The target was a non-haem dioxygenase N-terminal domain-containing protein from Linum tenue.

Target sequence: MAASSVDSLYFDNAADSEEAARLFDETKGGVKGLVDSGITTVPKLFRLSPQTASQYGTTRSKSPCPFAVPVIDMKDLESRRAVVVEEIRRAAAELGMFQLVNHGVEVSVMEDMMAEARQFHEQPTELKQGYYSRDVTQKARFISGYGALRRSSFNWVDTLLMTPAPSDAQDHLPIICRYFNR

Starting minibinder: MNAVALAILVLTNPEYREIFEEVSREVRTPDGEPYVKLGVYDPDDEVFVEVIAEDGRLEIILTRNYSRRLRRS

The two are predicted to dock like this:
């Protein structure tokens, strides 16, 4: 009963997928905005996406990905730079993935980054809409449907893309994301 | 957590940033896609972090998956 309300959203009734995407983008609320509105099913704009139908939306070098990935040791990087760079180069070229060990990042810092990423996306639309853009030249962009290159469908995700920068040049980053460099 | 560590390293450590920028200038997949994209699907994860490196440019990508949220709302 309630599930049919998504199929009647005005962007889902558009004549083609380009118009539907444009109408959806104009809301600037992303997928979270739809979820907050109480929908129970994924709109047609998102139903052709492999991400929506699949539990494996993160691996990209090839699908599916073998799980025997190289492990690259970051210990003593200053004296081992050339070796480490070559290991990274080879793993990226051959598999597009690798694992890092002895990188020095504490688990709690990694957990904080995940929590902050969640916190950005949980903000009200008013705090995020200024970043909503598909302009690849913007150094900080919030978009929905990321990963649907050259297709008419959107992935059922919201995404913040950021160009890294030194701590004194981070004006383009959301304030919540600048905390990583303190 | 591997992609998260990398994102933190490229944000906080200029030497790591330089290494990944350098590698990204030299490596291309056959179809031109970014060479480094880290993310491991976990059915309990609603957020993932990826680092994309292509032609000396890095982007950190923070993605929220709403599939589990849809069924709760």
């Amino acid at each position: 009963m309630a599930a049919s309300s998504v199929d009647s959203l005005y962007f889902d009734n558009a004549a083609d997928s380009e118009e539907a995407a444009r109408l959806f983008d104009e809301t600037k609320g992303g997928v979270k905005g739809l979820v907050d509105s109480g929908i129970t099913t994924v709109p047609k704009l998102f139903r052709l996406s492999p991400q929506t139908a699949s539990q494996y939306g993160t691996t990209r070098s090839k699908s599916p990905c073998p799980f025997a990935v190289p492990v690259i040791d970051m210990k003593d990087l200053e004296s081992r730079r050339a070796v480490v760079v070559e290991e990274i180069r080879r793993a990226a070229a051959e598999l597009g993935m690798f694992q890092l060990v002895n990188h020095g990042v504490e688990v709690s810092v990694m957990e904080d980054m995940m929590a902050e990423a969640r916190q950005f996306h949980e903000q009200p639309t008013e705090l995020k809409q200024g970043y909503y853009s598909r302009d690849v030249t913007q150094k900080a962009r919030f978009i929905s449907g990321y990963g649907a290159l050259r297709r008419s469908s959107f992935n059922w995700v919201d995404t913040l893309l950021m160009t890294p920068a030194p701590s004194d040049a981070q004006d383009h980053l959301p304030i919540i994301c600048r905390y990583f460099n303190r | 957590m591997n992609a998260v560590a990398l994102a933190i390293l490229v944000l906080t450590n200029p030497e790591y940033r330089e290494i990944f920028e350098e590698v990204s200038r030299e490596v291309r997949t056959p179809d031109g896609e970014p060479y480094v994209k880290l993310g491991v699907y976990d059915p309990d994860d609603e957020v993932f972090v990826e680092v994309i490196a292509e032609d000396g440019r890095l982007e950190i990508i923070l993605t929220r998956n709403y599939s589990r949220r849809l069924r709760r709302s």

All structures and binding effects described here were predicted, not measured.

The first candidate had tryptophan in place of the binder's Tyr41 and aspartate in place of Glu50. It ranked level with its parent, the starting design, which was retained. Tyr41 had only grazed the target's Tyr56 and Gly57, and neither Glu50 nor the new residues held a steady contact, so little seemed to be at stake.

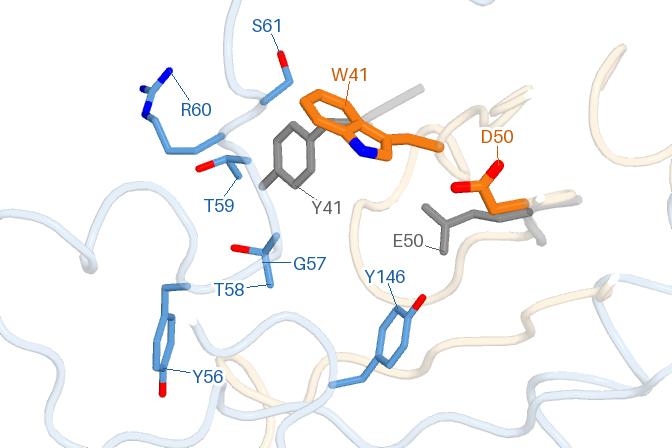
Tryptophan in place of Tyr41 and aspartate in place of Glu50, old side chains gray and new orange, with target Tyr56, Gly57 and Tyr146 in blue. Dashes in these pictures mark polar contacts in a single prediction; the description keeps to bonds found in a majority of the models.

With glutamine in place of Glu15 and isoleucine in place of Glu46, computed binding hardly moved, and the parent stayed. Gln15 lay against target Leu77 as glutamate had, suggesting that this contact needed no charge. Ile46 gave up only a marginal touch on target Arg118.

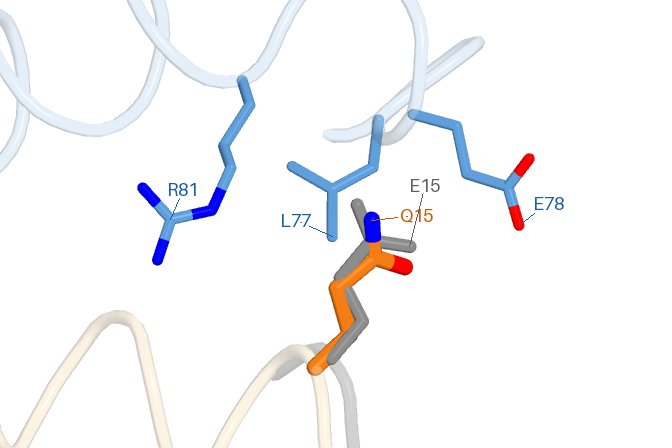
Glutamine in place of Glu15, near target Leu77, Glu78 and Arg81.

Leucine in place of Val36 and phenylalanine in place of Val40 brought a predicted gain, and this candidate became the parent. In the binder's first strand, position 36 moved its contact from target Phe98 to Ala92. Phe40 reached target Met114, whereas valine had found no steady partner. The larger ring plausibly covered more hydrophobic surface, although neither change was tested alone.

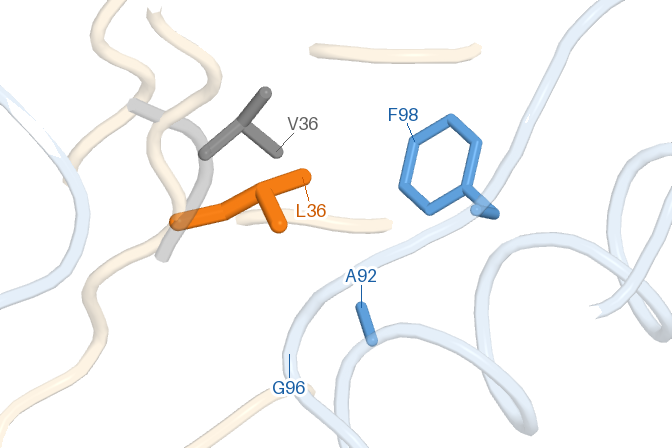
Leucine in place of Val36, with target Ala92, Gly96 and Phe98.

The next candidate, with tyrosine in place of Phe48 and lysine in place of Glu59, ranked lower and was dropped. Glu59 had formed a salt bridge with target Arg141 and rested on target Leu161. Lysine lost both interactions and set a positive charge beside the arginine, a likely source of repulsion. Position 48 also lost its contact with target Tyr56.

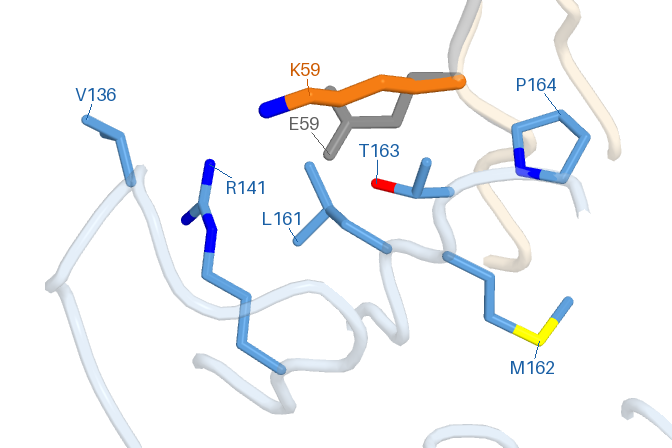
Lysine in place of Glu59, near target Arg141 and Leu161.

Leucine in place of Phe40, together with phenylalanine in place of Leu58, produced a large predicted loss, so the parent stood. Leu40 met target Met97 instead of Met114, while position 58 remained against target Pro164. Removing the ring from Met114 may have been costly, but the extra bulk at position 58 could also have contributed.

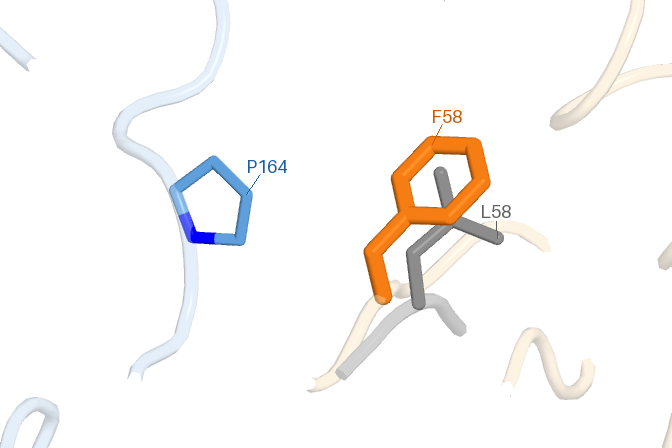
Phenylalanine in place of Leu58, beside target Pro164.

A candidate with tyrosine in place of Thr12 and methionine in place of Leu62 came out behind in the prediction and was set aside. Tyr12 kept threonine's contact with target Phe180 and added hydrogen bonds to the target backbone there and at Asn181. Met62 retained leucine's packing against target Ala117, Leu160 and Met162 and also reached Met113 and Phe180. These additions did not explain the result, though hydrogen bonds lost elsewhere, from binder Asn2 to target Phe98 and binder Leu11 to target Gln170, may have mattered.

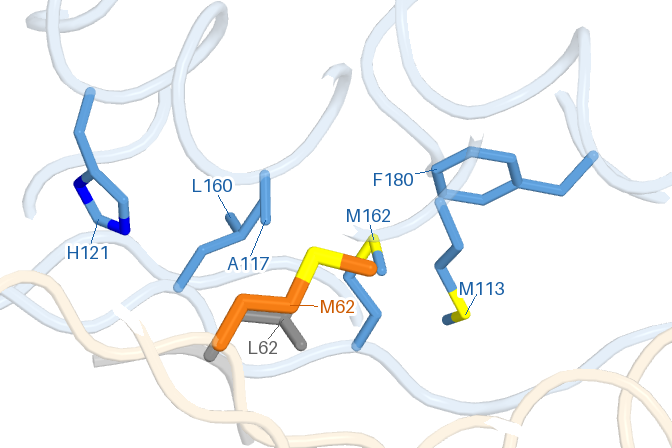
Methionine in place of Leu62, among target Met113, Ala117, Leu160, Met162 and Phe180.

Lysine in place of Asn2 and isoleucine in place of Leu62 made the design less likely to bind, by the model, and neither was kept. Asn2 had hydrogen-bonded to the target backbone at Phe98 and Leu100, whereas lysine found no lasting contact. Ile62 preserved leucine's partners, so the visible damage lay mainly at position 2, although isoleucine's different branching might also have fitted less well.

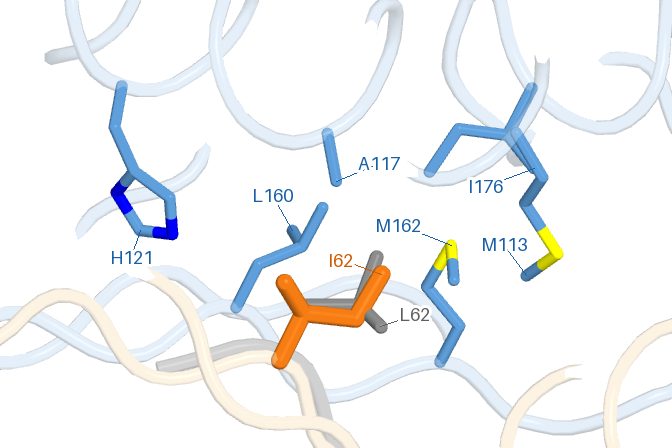
Isoleucine in place of Leu62, with target Ala117, His121, Leu160 and Met162.

With threonine in place of Ile60 and aspartate in place of Tyr66, computed binding went down, leaving the parent unchanged. Thr60 kept the backbone hydrogen bond to target Met162 but no longer reached Pro164. Tyr66 had spread across target Val31, Lys32, Val35, Trp156 and Asp158. Aspartate surrendered that packing and brought a negative charge close to Asp158, both probably unfavorable.

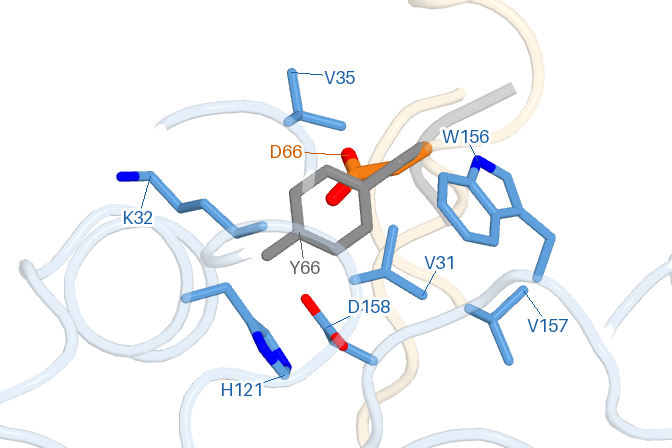
Aspartate in place of Tyr66, near target Val31, Lys32, Val35, Trp156 and Asp158.

Leucine in place of Phe48 and lysine in place of Glu50 left the ranking about the same and were not adopted. Phe48 had leaned on target Tyr56, and Glu50 had brushed target Tyr56 and Tyr146. Neither replacement engaged the target. The ring at position 48 thus appeared dispensable, pointing to Lys59 as the likelier cause of the fourth candidate's loss.

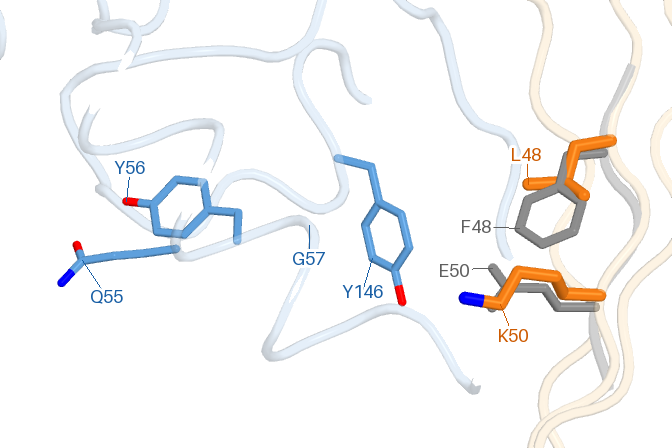
Leucine in place of Phe48 and lysine in place of Glu50, with target Tyr56 and Tyr146.

The candidate carrying leucine in place of Ile8 and isoleucine in place of Phe40 ranked far lower and was discarded. In the binder's first helix, Leu8 still touched target Val109, Met110 and Met113, but exchanged Val105 and Phe180 for Tyr179. Ile40 lost target Met114. Both aliphatic replacements of Phe40 had now accompanied large predicted losses, suggesting a need for the ring's reach, though each came with another change.

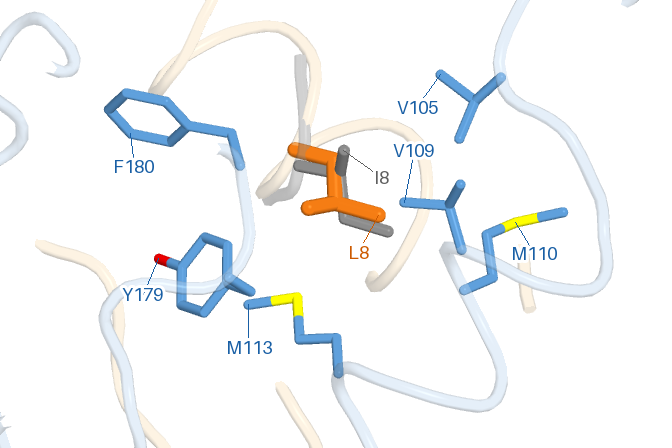
Leucine in place of Ile8, among target Val105, Val109, Met110, Met113, Tyr179 and Phe180.

When leucine was put in place of both Asn2 and Tyr16, computed binding fell steeply, and the parent was kept. Leu2 lay against target Gln99 and Leu100, but its side chain could not form asparagine's hydrogen bonds. In the second helix, Leu16 reached only target Met74, where tyrosine had spanned Met74 and Leu77. Either loss could have contributed.

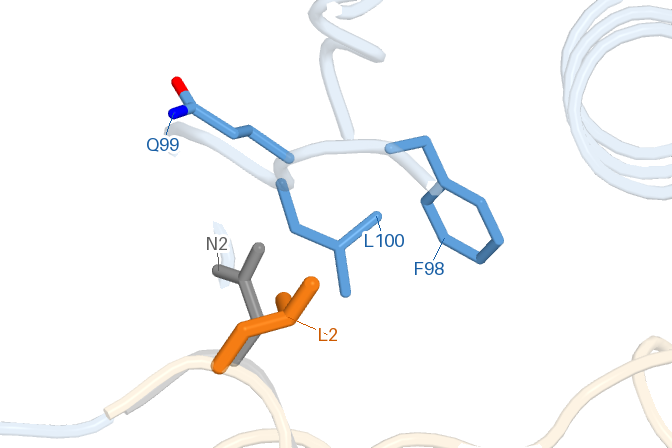
Leucine in place of Asn2, beside target Phe98, Gln99 and Leu100.

A candidate with proline in place of Val23 and tyrosine in place of Asn65 came out ahead in the prediction and became the parent. Both positions kept their target partners, Ile88 and Arg89 for Pro23 and Val157 for Tyr65. Elsewhere, binder Glu18 gained a salt bridge with target Arg81, and binder Arg17 a hydrogen bond to the backbone of target Pro166. Proline can bend a helix and may have repositioned these residues, but its effect was not isolated. Binder Asn2 lost its hydrogen bonds, which were apparently not essential here.

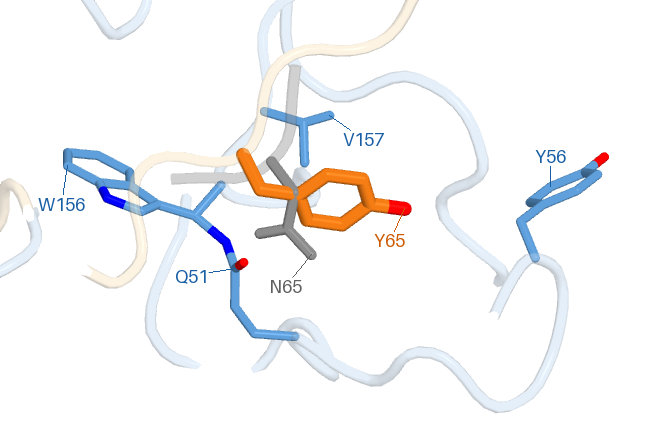
Tyrosine in place of Asn65, with target Gln51, Tyr56, Trp156 and Val157.

Asparagine in place of Leu9 and tryptophan in place of Tyr35 made binding far less likely, by the model, and both were rejected. Leu9 had packed against target Val105, which the polar asparagine scarcely reached. Trp35 abandoned tyrosine's contacts with target Ile88 and Ala92 and only skimmed Gly96. The binder shifted, and its Val4 and Ile8 also lost contacts, suggesting a disturbance well beyond the two changed sites.

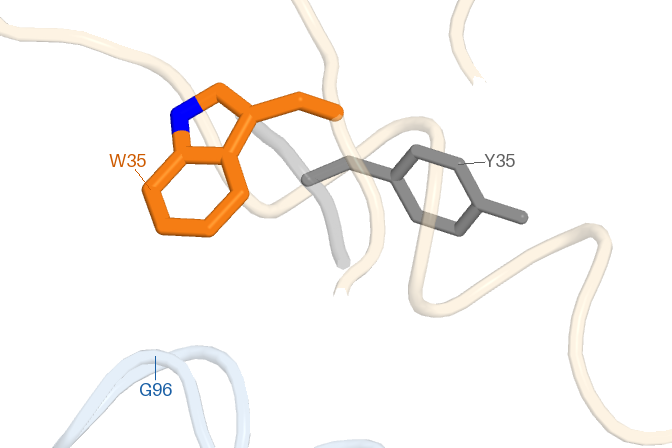
Tryptophan in place of Tyr35, near target Gly96, with the old binder laid onto the new pose.

Phenylalanine in place of Leu11 and lysine in place of Phe48 made no clear difference to the prediction, so the parent remained. Phe11 added target Met162, Pro164 and Leu173 to leucine's contact with Phe180. Meanwhile, position 48 left target Tyr56, and binder Arg17 lost its bond to target Pro166. The gains and losses may have cancelled.

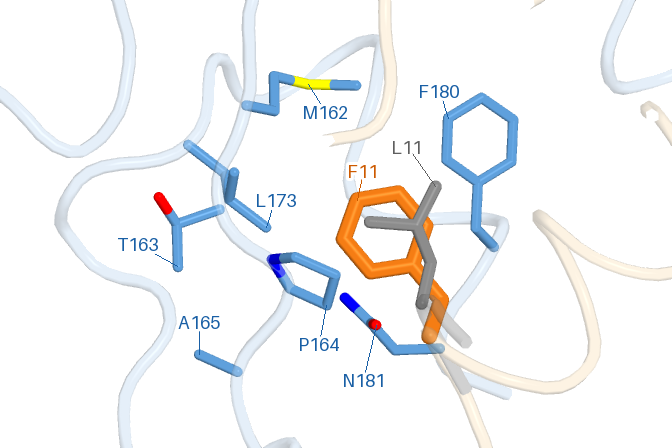
Phenylalanine in place of Leu11, among target Met162, Pro164, Leu173 and Phe180.

Phenylalanine in place of both Leu6 and Tyr65 gave a predicted loss and was not carried forward. Phe6 settled against target Leu100, which leucine had hardly touched, and Phe65 added target Tyr56 while keeping Val157. This extra packing did not account for the outcome. A possible cause lay in the binder's second helix, where Arg17 lost hydrogen bonds to the target backbone at Ala165 and Pro166, and Glu18 stopped packing against target Arg81.

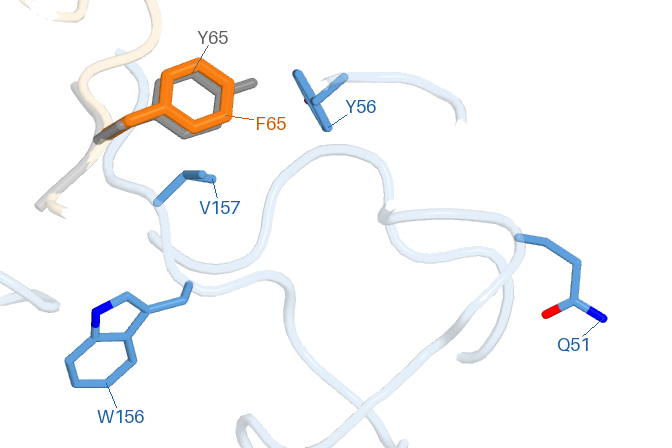
Phenylalanine in place of Tyr65, with target Gln51, Tyr56, Trp156 and Val157.

The best design was therefore the twelfth candidate, which carried Pro23, Leu36, Phe40 and Tyr65. It ranked far higher than the start, and its interface was predicted with confidence.

Final sequence: MNAVALAILVLTNPEYREIFEEPSREVRTPDGEPYLKLGFYDPDDEVFVEVIAEDGRLEIILTRYYSRRLRRS

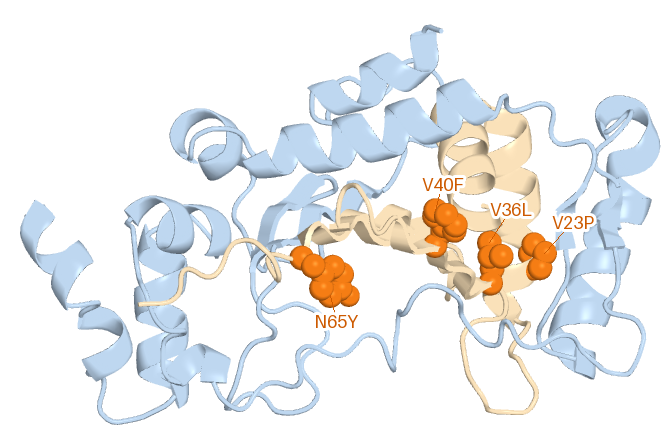
The final complex, with the target pale blue, the binder pale orange and the side chains that differ from the start as orange spheres.

Overall, the predictions favored a binder that combined hydrophobic packing with strand pairing. Val4, Ile8 and Leu9 in its first helix covered the target patch formed by Val105, Val109, Met110, Met113 and Met114, and an aromatic ring at binder position 40 appeared to suit Met114. Binder Tyr16, Ile19, Phe20, Pro23 and Tyr35 covered the target surface running from Met74 to Ala92. Binder Ile60, Leu62 and Arg64 paired through their backbones with target Met162, Leu160 and Asp158. Around these regions, the favored binder had an acid at position 59 facing target Arg141, another at 18 facing target Arg81, and tyrosines at 65 and 66.

The predictions disfavored like charges beside target Arg141 or Asp158, aliphatic replacements for the binder's rings at 16 and 40, polar residues at 9 and 60, and a bulkier ring at 35. Replacing Asn2, or even conservatively exchanging Ile8 or Leu62, also accompanied losses, whereas binder positions 15, 41, 46, 48 and 50 seemed tolerant. Because changes came in pairs, each single-position preference remained an inference. Extra contacts alone did not ensure a predicted gain, particularly when existing ones were lost elsewhere.